The target was a xylose isomerase domain protein from Terriglobia with a TIM barrel fold, in which helices surround a core of parallel strands. The binding site spanned several of those strands and their neighbouring helices and loops.

Target sequence, possibly one domain of the protein: MQAIVKAYESQYFPSCEKHKVRILWEPYVNPANIATSPVAFAALLRAFNDSPYVGIQMDPSHLAWQMIDPVEATREFAQYIFNVHLKDTEILWPLVRHGGIQPVDNARWWRFRLPGSGAIDWKGFFTALADAGYAGGLNIENEDQFYYPSYDGADFTEAFKEGFRVAHAYVRQFVPPGTGK

The starting design, a 69-residue minibinder: MRIGPAVNYDDFNVKGAKLLSIEEVDDERLEIVLESPKGEEKVITPNVSDEVFITIIGGKVSSINIYDD

The two are predicted to dock like this:
Amino acid sequence: MQAIVKAYESQYFPSCEKHKVRILWEPYVNPANIATSPVAFAALLRAFNDSPYVGIQMDPSHLAWQMIDPVEATREFAQYIFNVHLKDTEILWPLVRHGGIQPVDNARWWRFRLPGSGAIDWKGFFTALADAGYAGGLNIENEDQFYYPSYDGADFTEAFKEGFRVAHAYVRQFVPPGTGK
Amino acid sequence: MRIGPAVNYDDFNVKGAKLLSIEEVDDERLEIVLESPKGEEKVITPNVSDEVFITIIGGKVSSINIYDD
Repeated sequence: MQAIVKAYESQYFPSCEKHKVRILWEPYVNPANIATSPVAFAALLRAFNDSPYVGIQMDPSHLAWQMIDPVEATREFAQYIFNVHLKDTEILWPLVRHGGIQPVDNARWWRFRLPGSGAIDWKGFFTALADAGYAGGLNIENEDQFYYPSYDGADFTEAFKEGFRVAHAYVRQFVPPGTGK
Repeated sequence: MRIGPAVNYDDFNVKGAKLLSIEEVDDERLEIVLESPKGEEKVITPNVSDEVFITIIGGKVSSINIYDD
């Protein structure tokens, strides 16, 4: 941790201090990623001495399948959230009840969905952001298998475009008009 | 709050790149230099007035989001 902190402080923080540049961690669950939970967020932020140049890209979908409440996490770390990804998680409870969370066949018991089609309390999530005065980006990430049949990123099919329209219509209801001032 | 797609700067895949440097080029522009997983150097030049968020997973860039003022 400290070697990473010193490298970031020497290489990037001078530019962050002079300009509007921030370095963020996302709770994407990956063996190389250390910042996947509220405990890990706190450890990361403490290692950087609560630097204003580091923060969190809040994607609640990665917390949800870990059984971490994204609304509570958002409230706890609100002052460190500089960017948001809007992605939902559906828990496949029949698989969990039958195989547990570490099934012998490695069957994946969650899947990413457009906002509104999973388990996340979006009303609570947007309320937590609004209470904190969040005014940044809200970026819809479409990884819903029913709207995203190709993963190469260059394929903008009608289903993929429809996914963004559906998600936008859903999340827009929680964003108060005129909150940018 | 601005709602939009998560697609970032679209002229190359930043995912998995090494962040090499962030420097002011002149009074108007920043230069963000990346090295792709294939070893190619890529350069992004936002305005100095832009908000820039560089997201890290495992020591590599996951995304870059740029918002103008």

Every structure and every effect on binding described here was predicted by computation, and none was measured.

The binder's fifth strand paired with the target through backbone hydrogen bonds, from Val52, Ile54 and Ile56 to target Lys20, Arg22 and Leu24. Its N-terminal loop ran along target Gly136 and Leu138, setting Met1 and Ile3 against largely nonpolar surfaces, while its second strand met the target helix carrying Tyr12, Ser15 and Lys18. Each candidate was made from the best design so far, called the parent. Below, residues belong to the binder unless marked as the target's.

The first candidate, L30F+F53W, made the modelled interface deteriorate sharply. Phe30 kept the contact with target His19 and added target Val21, while Trp53 lay against target Arg22, Leu24 and Phe82 as phenylalanine had. However, Val48 left target His19, and Tyr67 lost its hydrogen bond to target Asn83, suggesting that the larger rings displaced their neighbours.

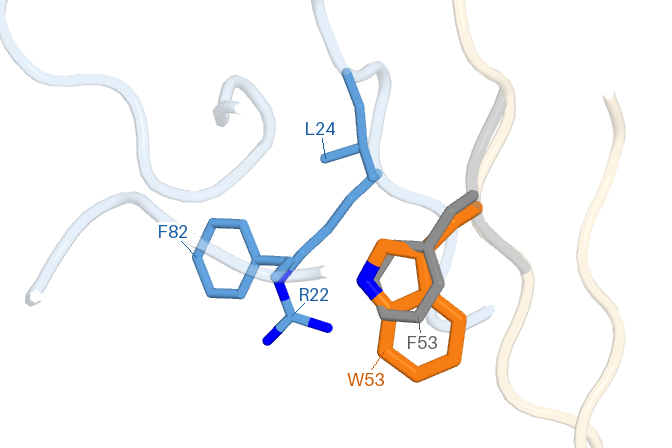
F53W beside target Arg22, Leu24 and Phe82, with the old side chain gray, the new one orange and target residues blue. In every panel, a dashed line is a polar contact in that particular model; the description keeps to bonds found in a majority of the models.

With L20E+T55S, the modelled interface was essentially unchanged, and the parent stayed. Glu20 only grazed target Tyr12. Lacking threonine's methyl group, Ser55 gave up packing against target Leu24, Trp25 and Glu26 but kept the hydrogen bond to target Gln57. A new backbone bond from Ile56 to target Glu26 may have offset the loss.

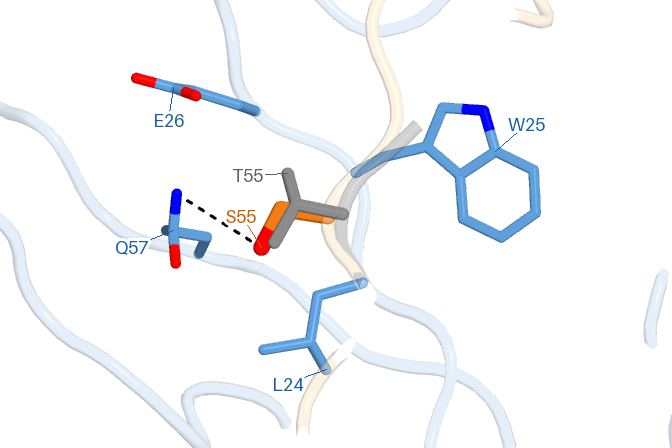
T55S with target Leu24, Trp25, Glu26 and Gln57.

V52D+S62K brought a large deterioration, and the binder could not be placed reliably. In the parent, Val52 had rested on target Val21 within the strand pairing, whereas Ser62 had hardly reached target Glu26. Aspartate is charged and forms strands poorly, making it a plausible cause, although its effect was not isolated.

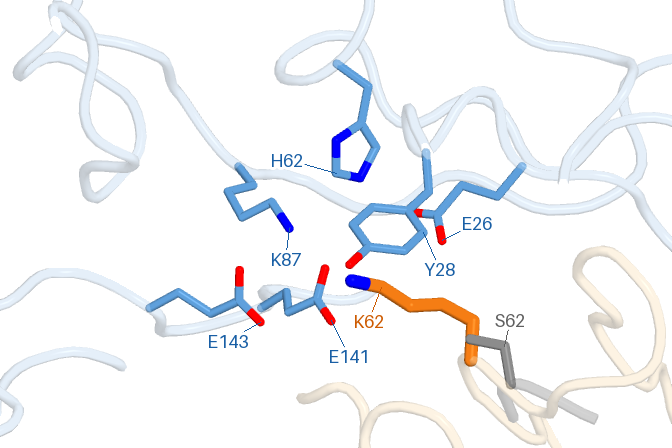
S62K and surrounding target residues, including Glu26, Lys87 and Glu141.

I3L+I56M improved the modelled interface. Leu3 stayed against target Leu138, His168, Val171, Arg172 and Val175, losing only target Ile140. The longer, flexible Met56 preserved the backbone bond to target Leu24 and the contact with target Trp25, and also reached target Tyr8. Changing shape while staying nonpolar may have refined the fit at either site. This candidate became the parent.

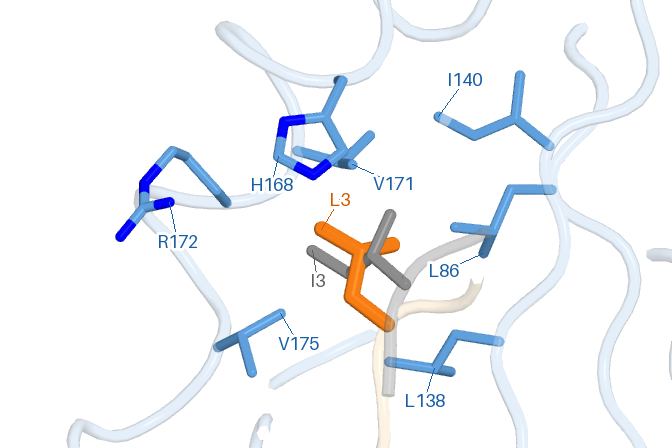
I3L among target Leu138, Ile140, His168, Val171, Arg172 and Val175.

Under Y9M+I22W+T55Y+M56F, the modelled interface deteriorated severely, leaving no dependable binding arrangement. Tyr9 had made no steady contact, but Ile22 had fitted against target Tyr12, Ser15 and Val21, and Thr55 and Met56 had lined the paired strand. Aromatic rings at all three sites may have been too bulky.

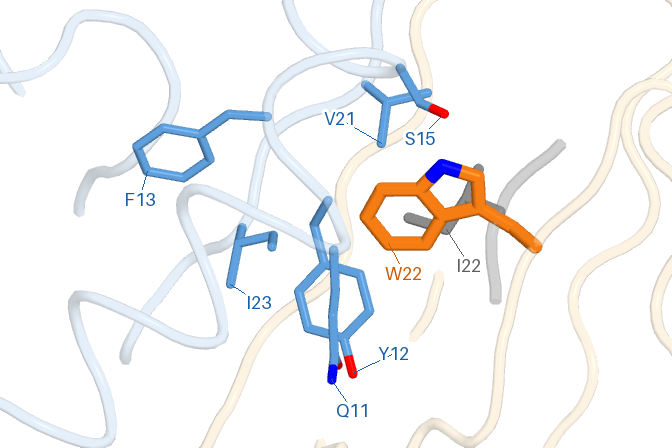
I22W laid onto the parent's pose, near target Tyr12, Ser15 and Val21.

T55S+I57V left the modelled interface about level and was not kept. Ser55 still bonded to target Gln57, and the shorter Val57 retained target Tyr28 and Asn33 but lost target Ala32. The Met56 backbone and Ser62 gained hydrogen bonds to target Glu26, while Met56 left target Tyr8 and Trp25, an apparently even trade.

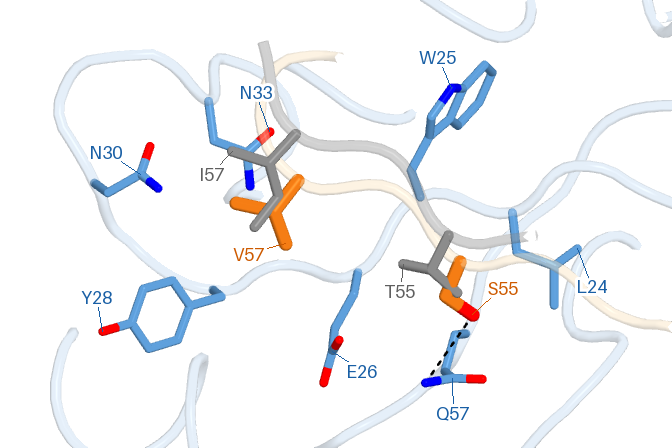
T55S+I57V with target Glu26, Tyr28, Asn33 and Gln57.

The modelled interface deteriorated with L19M+V52K. Lys52 maintained the strand pairing and even added a hydrogen bond to the backbone of target His19. The losses lay along the helix: position 19 no longer bonded to target Tyr12, nor Ile22 to target Ser15, and the salt bridge between Glu24 and target Lys18 disappeared. These probably outweighed the gain.

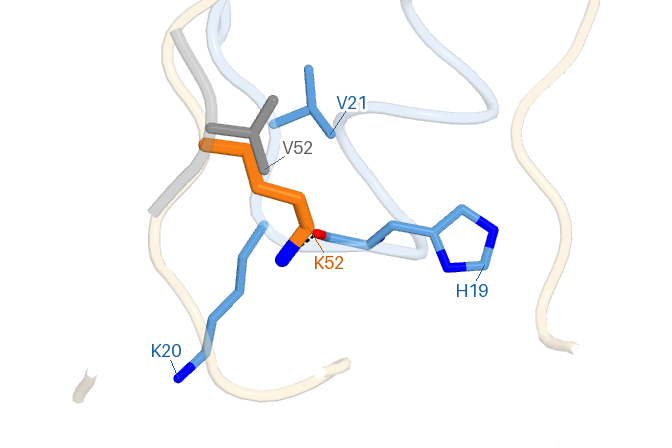
V52K beside target His19, Lys20 and Val21.

M1Y+L19Y caused a steep deterioration. Met1 had nestled among target Phe126, Leu129, Ala130 and Tyr134, all of which Tyr1 abandoned, perhaps because a rigid ring could not follow methionine's path. Tyr19 formed hydrogen bonds with target Gln11 and Ser15, but Ile22 lost its own bond to that serine. Either mutation could have contributed.

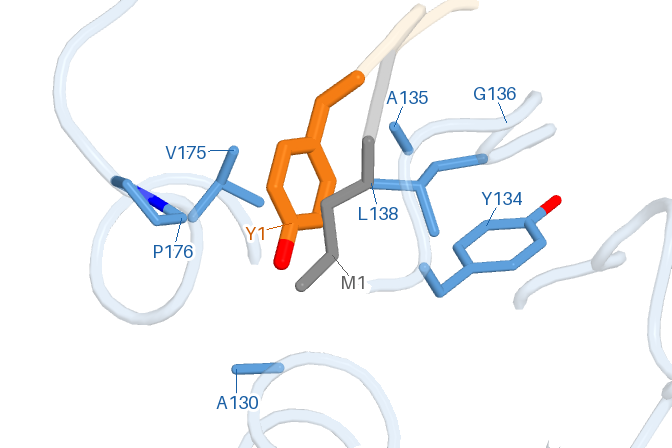
M1Y with target Ala130, Tyr134, Leu138, Val175 and Pro176.

For R2M+E51A+I54T+M56K, the deterioration was also large, and no trustworthy pose emerged. Arg2 and Ile54 had bound through their backbones, and Glu51 had leaned on target Lys20. Lys56 brought a charge where methionine had met the rings of target Tyr8 and Trp25, one possible explanation among the four changes.

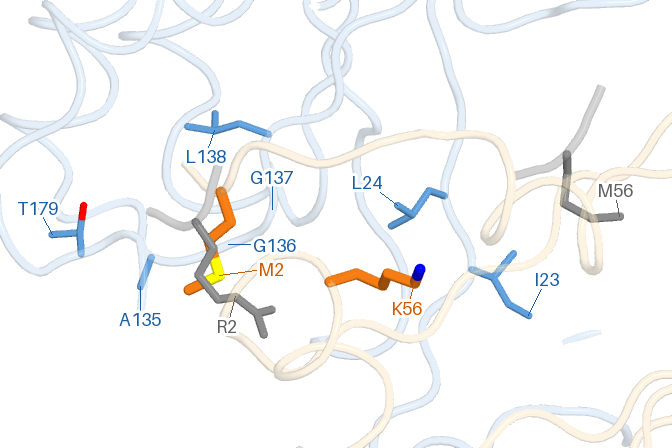
R2M+M56K laid onto the parent's pose, with target Ile23, Leu24, Gly136 and Leu138.

I22S+E24Y made the modelled interface deteriorate greatly, and the binder's position became uncertain. Serine removed most of the nonpolar side chain that had covered target Tyr12, Ser15 and Val21, while tyrosine removed the charge that had paired with target Lys18. Together they probably undermined the contact with this helix.

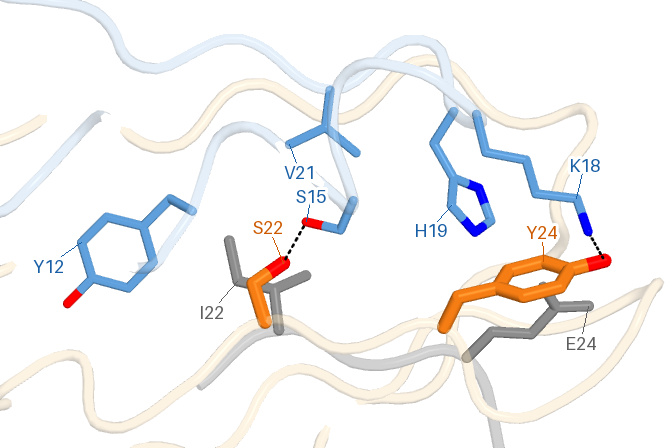
I22S+E24Y near target Tyr12, Ser15, Lys18, His19 and Val21.

A large deterioration followed F53D+S62K. Both new residues formed salt bridges, Asp53 with target Arg22 and Lys62 with target Glu26. Yet Phe53 had spread across target Arg22, Leu24, Phe82 and Asn83, and aspartate packed only on the leucine. Charge pairs must compete with water, and these apparently could not replace the ring's broad coverage.

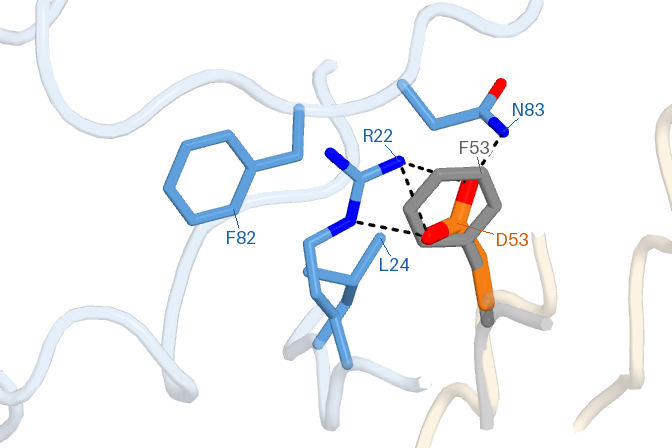
F53D with target Arg22, Leu24, Phe82 and Asn83.

With T55S+G59D, the modelled interface improved, and both mutations were carried forward. Ser55 kept its bond to target Gln57, while Met56 gained packing on target Ile23 and a backbone bond to target Glu26. Asp59 had no steady partner. Because earlier candidates containing T55S had been neutral, Asp59 may have helped by shaping its loop, but the contacts did not establish this.

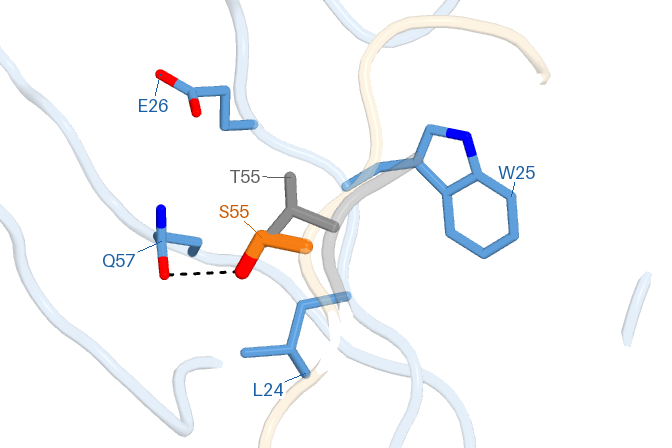
T55S beside target Leu24, Trp25, Glu26 and Gln57.

Against this new parent, V48P+I57V made the modelled interface deteriorate. Pro48 lost valine's contact with target His19, and Val57 exchanged target Glu26 for target Asn30. Farther away, Gly4 and Ala6 left target His168, and Asn8 left target Phe164. Proline's restricted backbone may have shifted the binder.

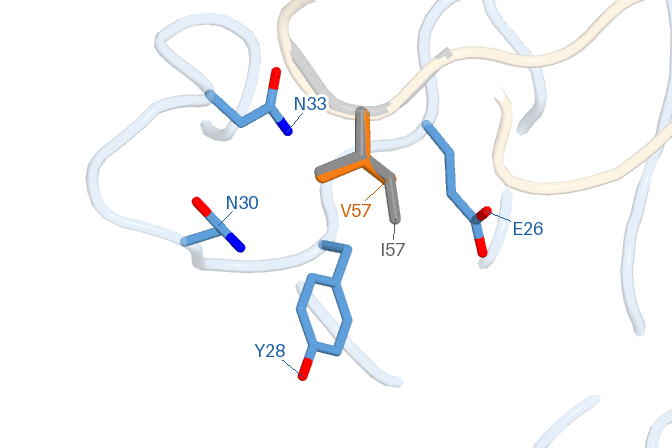
I57V with target Glu26, Tyr28, Asn30 and Asn33.

R2Q+L19K+L30M+V52I produced a severe deterioration. Gln2 and Ile52 preserved their backbone bonds, and Met30 still touched target His19. Lys19, however, lost both the packing and the backbone bond that leucine had made with target Tyr12. That was the clearest local loss, though Met56 also left target Ile23 and Ile57 left target Glu26.

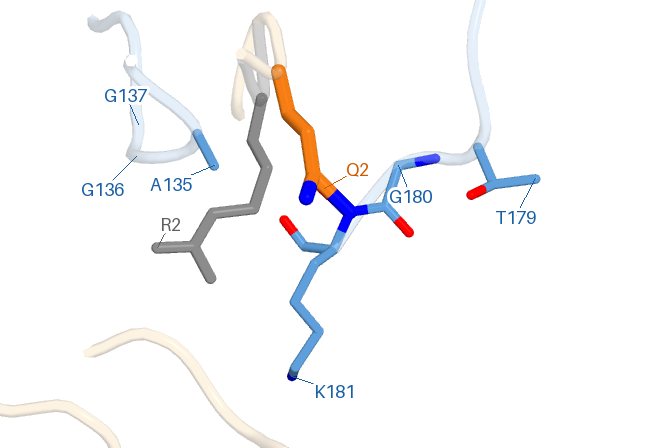
R2Q near target Ala135, Gly136, Gly137 and Thr179.

The modelled interface also deteriorated with M1R+R2N+D50A+S62G. Arg1 left methionine's nonpolar site for target Gly136, Gly137 and Gly180, as might be expected of a charged group, and Asn2 lost the backbone pairing with target Gly136 and Leu138. Gly62 lacked serine's hydrogen bond to target Glu26, while position 50 remained marginal.

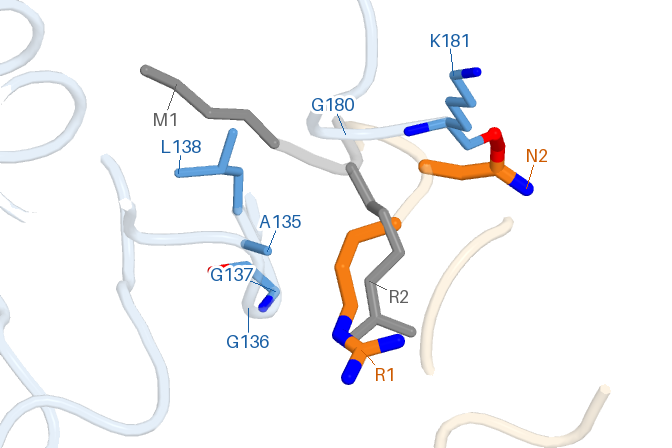
M1R+R2N with the parent laid onto the new pose, near target Gly136, Leu138, Gly180 and Lys181.

L3Y+I54L led to a sharp deterioration. Leu54 kept the strand pairing and added contact with target Ile23. Tyr3 retained target Leu138 and His168 but lost target Val171, Arg172 and Val175, and Gly4, Ala6 and Asn8 lost contacts too. The site seemed to suit a branched aliphatic side chain better than a large ring with a polar tip.

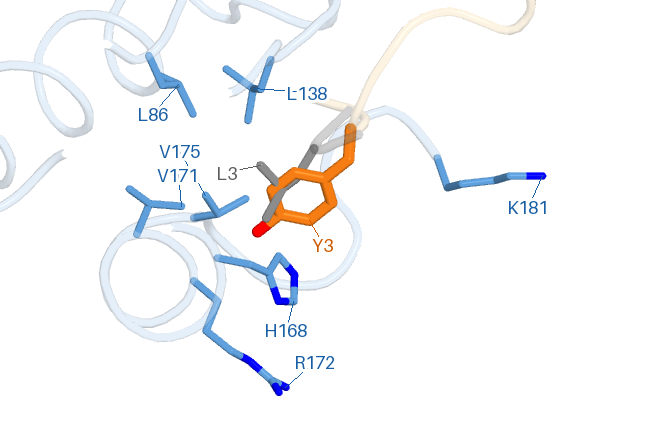
L3Y among target Leu138, His168, Val171, Arg172 and Val175.

N8I+L20M+V43I+I57V improved the modelled interface and became the parent. Position 8 moved from target Phe164 to target Asn139, and Val57 added target Asn30. Met20 only brushed target Tyr12, and Ile43 made no steady contact. New hydrogen bonds joined Met1 to target Tyr134, Ser55 to target Glu26 and Asn65 to target Gln57, perhaps outweighing losses at target His168 and Pro176. No single mutation could be credited, and I57V had already appeared in neutral and poorer candidates.

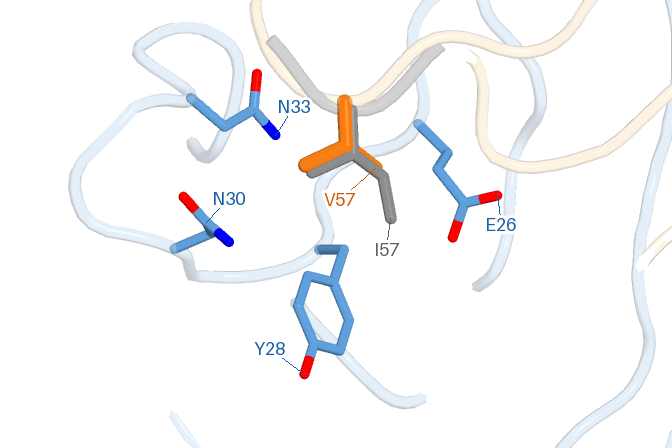
I57V beside target Glu26, Tyr28, Asn30 and Asn33.

With V7I+N65T, the modelled interface deteriorated. Position 7 made no steady contact in either form. Asn65 had hydrogen-bonded to target Gln57 and His85, whereas the shorter threonine scarcely reached the surface, and Ser55 lost its bond to target Glu26. Removing the amide was the likelier cause.

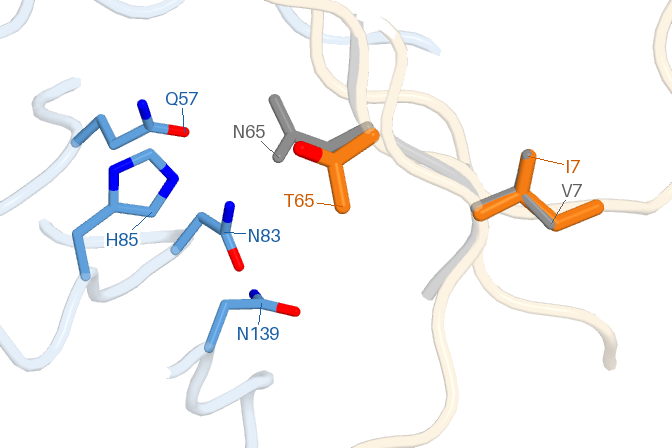
V7I+N65T with target Gln57, Asn83, His85 and Asn139.

The best design therefore carried I3L+N8I+L20M+V43I+T55S+I56M+I57V+G59D. Its modelled interface was greatly improved over the start and was predicted with confidence.

Its sequence: MRLGPAVIYDDFNVKGAKLMSIEEVDDERLEIVLESPKGEEKIITPNVSDEVFISMVGDKVSSINIYDD

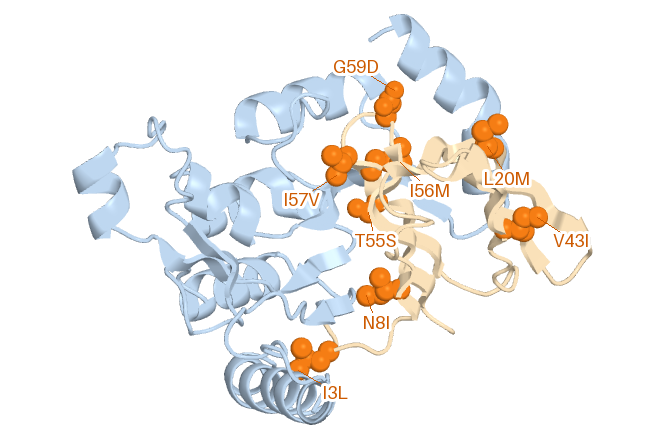
The whole final complex, with the target pale blue, the binder pale orange and side chains that differ from the start as orange spheres.

Overall, the predictions favored a binder that paired backbone to backbone in two places: positions 52 to 56 along target Lys20 to Glu26, and the N-terminus along target Tyr134 to Leu138. Around these, they favored flexible, nonpolar methionines at 1 and 56, leucine at 3, valine at 52, phenylalanine at 53 and valine or isoleucine at 57. The target helix was best served by nonpolar Leu19 and Ile22, with Glu24 facing target Lys18. Ser55, Ser62, Asn65 and Tyr67 supplied hydrogen bonds to the polar patch of target Glu26, Gln57, Asn83, His85 and Asn139.

Since mutations always came in groups, the lessons for single positions remained inferences. The predictions disfavored candidates that put charges at the nonpolar contacts, introduced large rings at 1, 3, 22 or 30, enlarged the ring at 53, placed proline at 48 or shortened Asn65, even where new contacts appeared in exchange.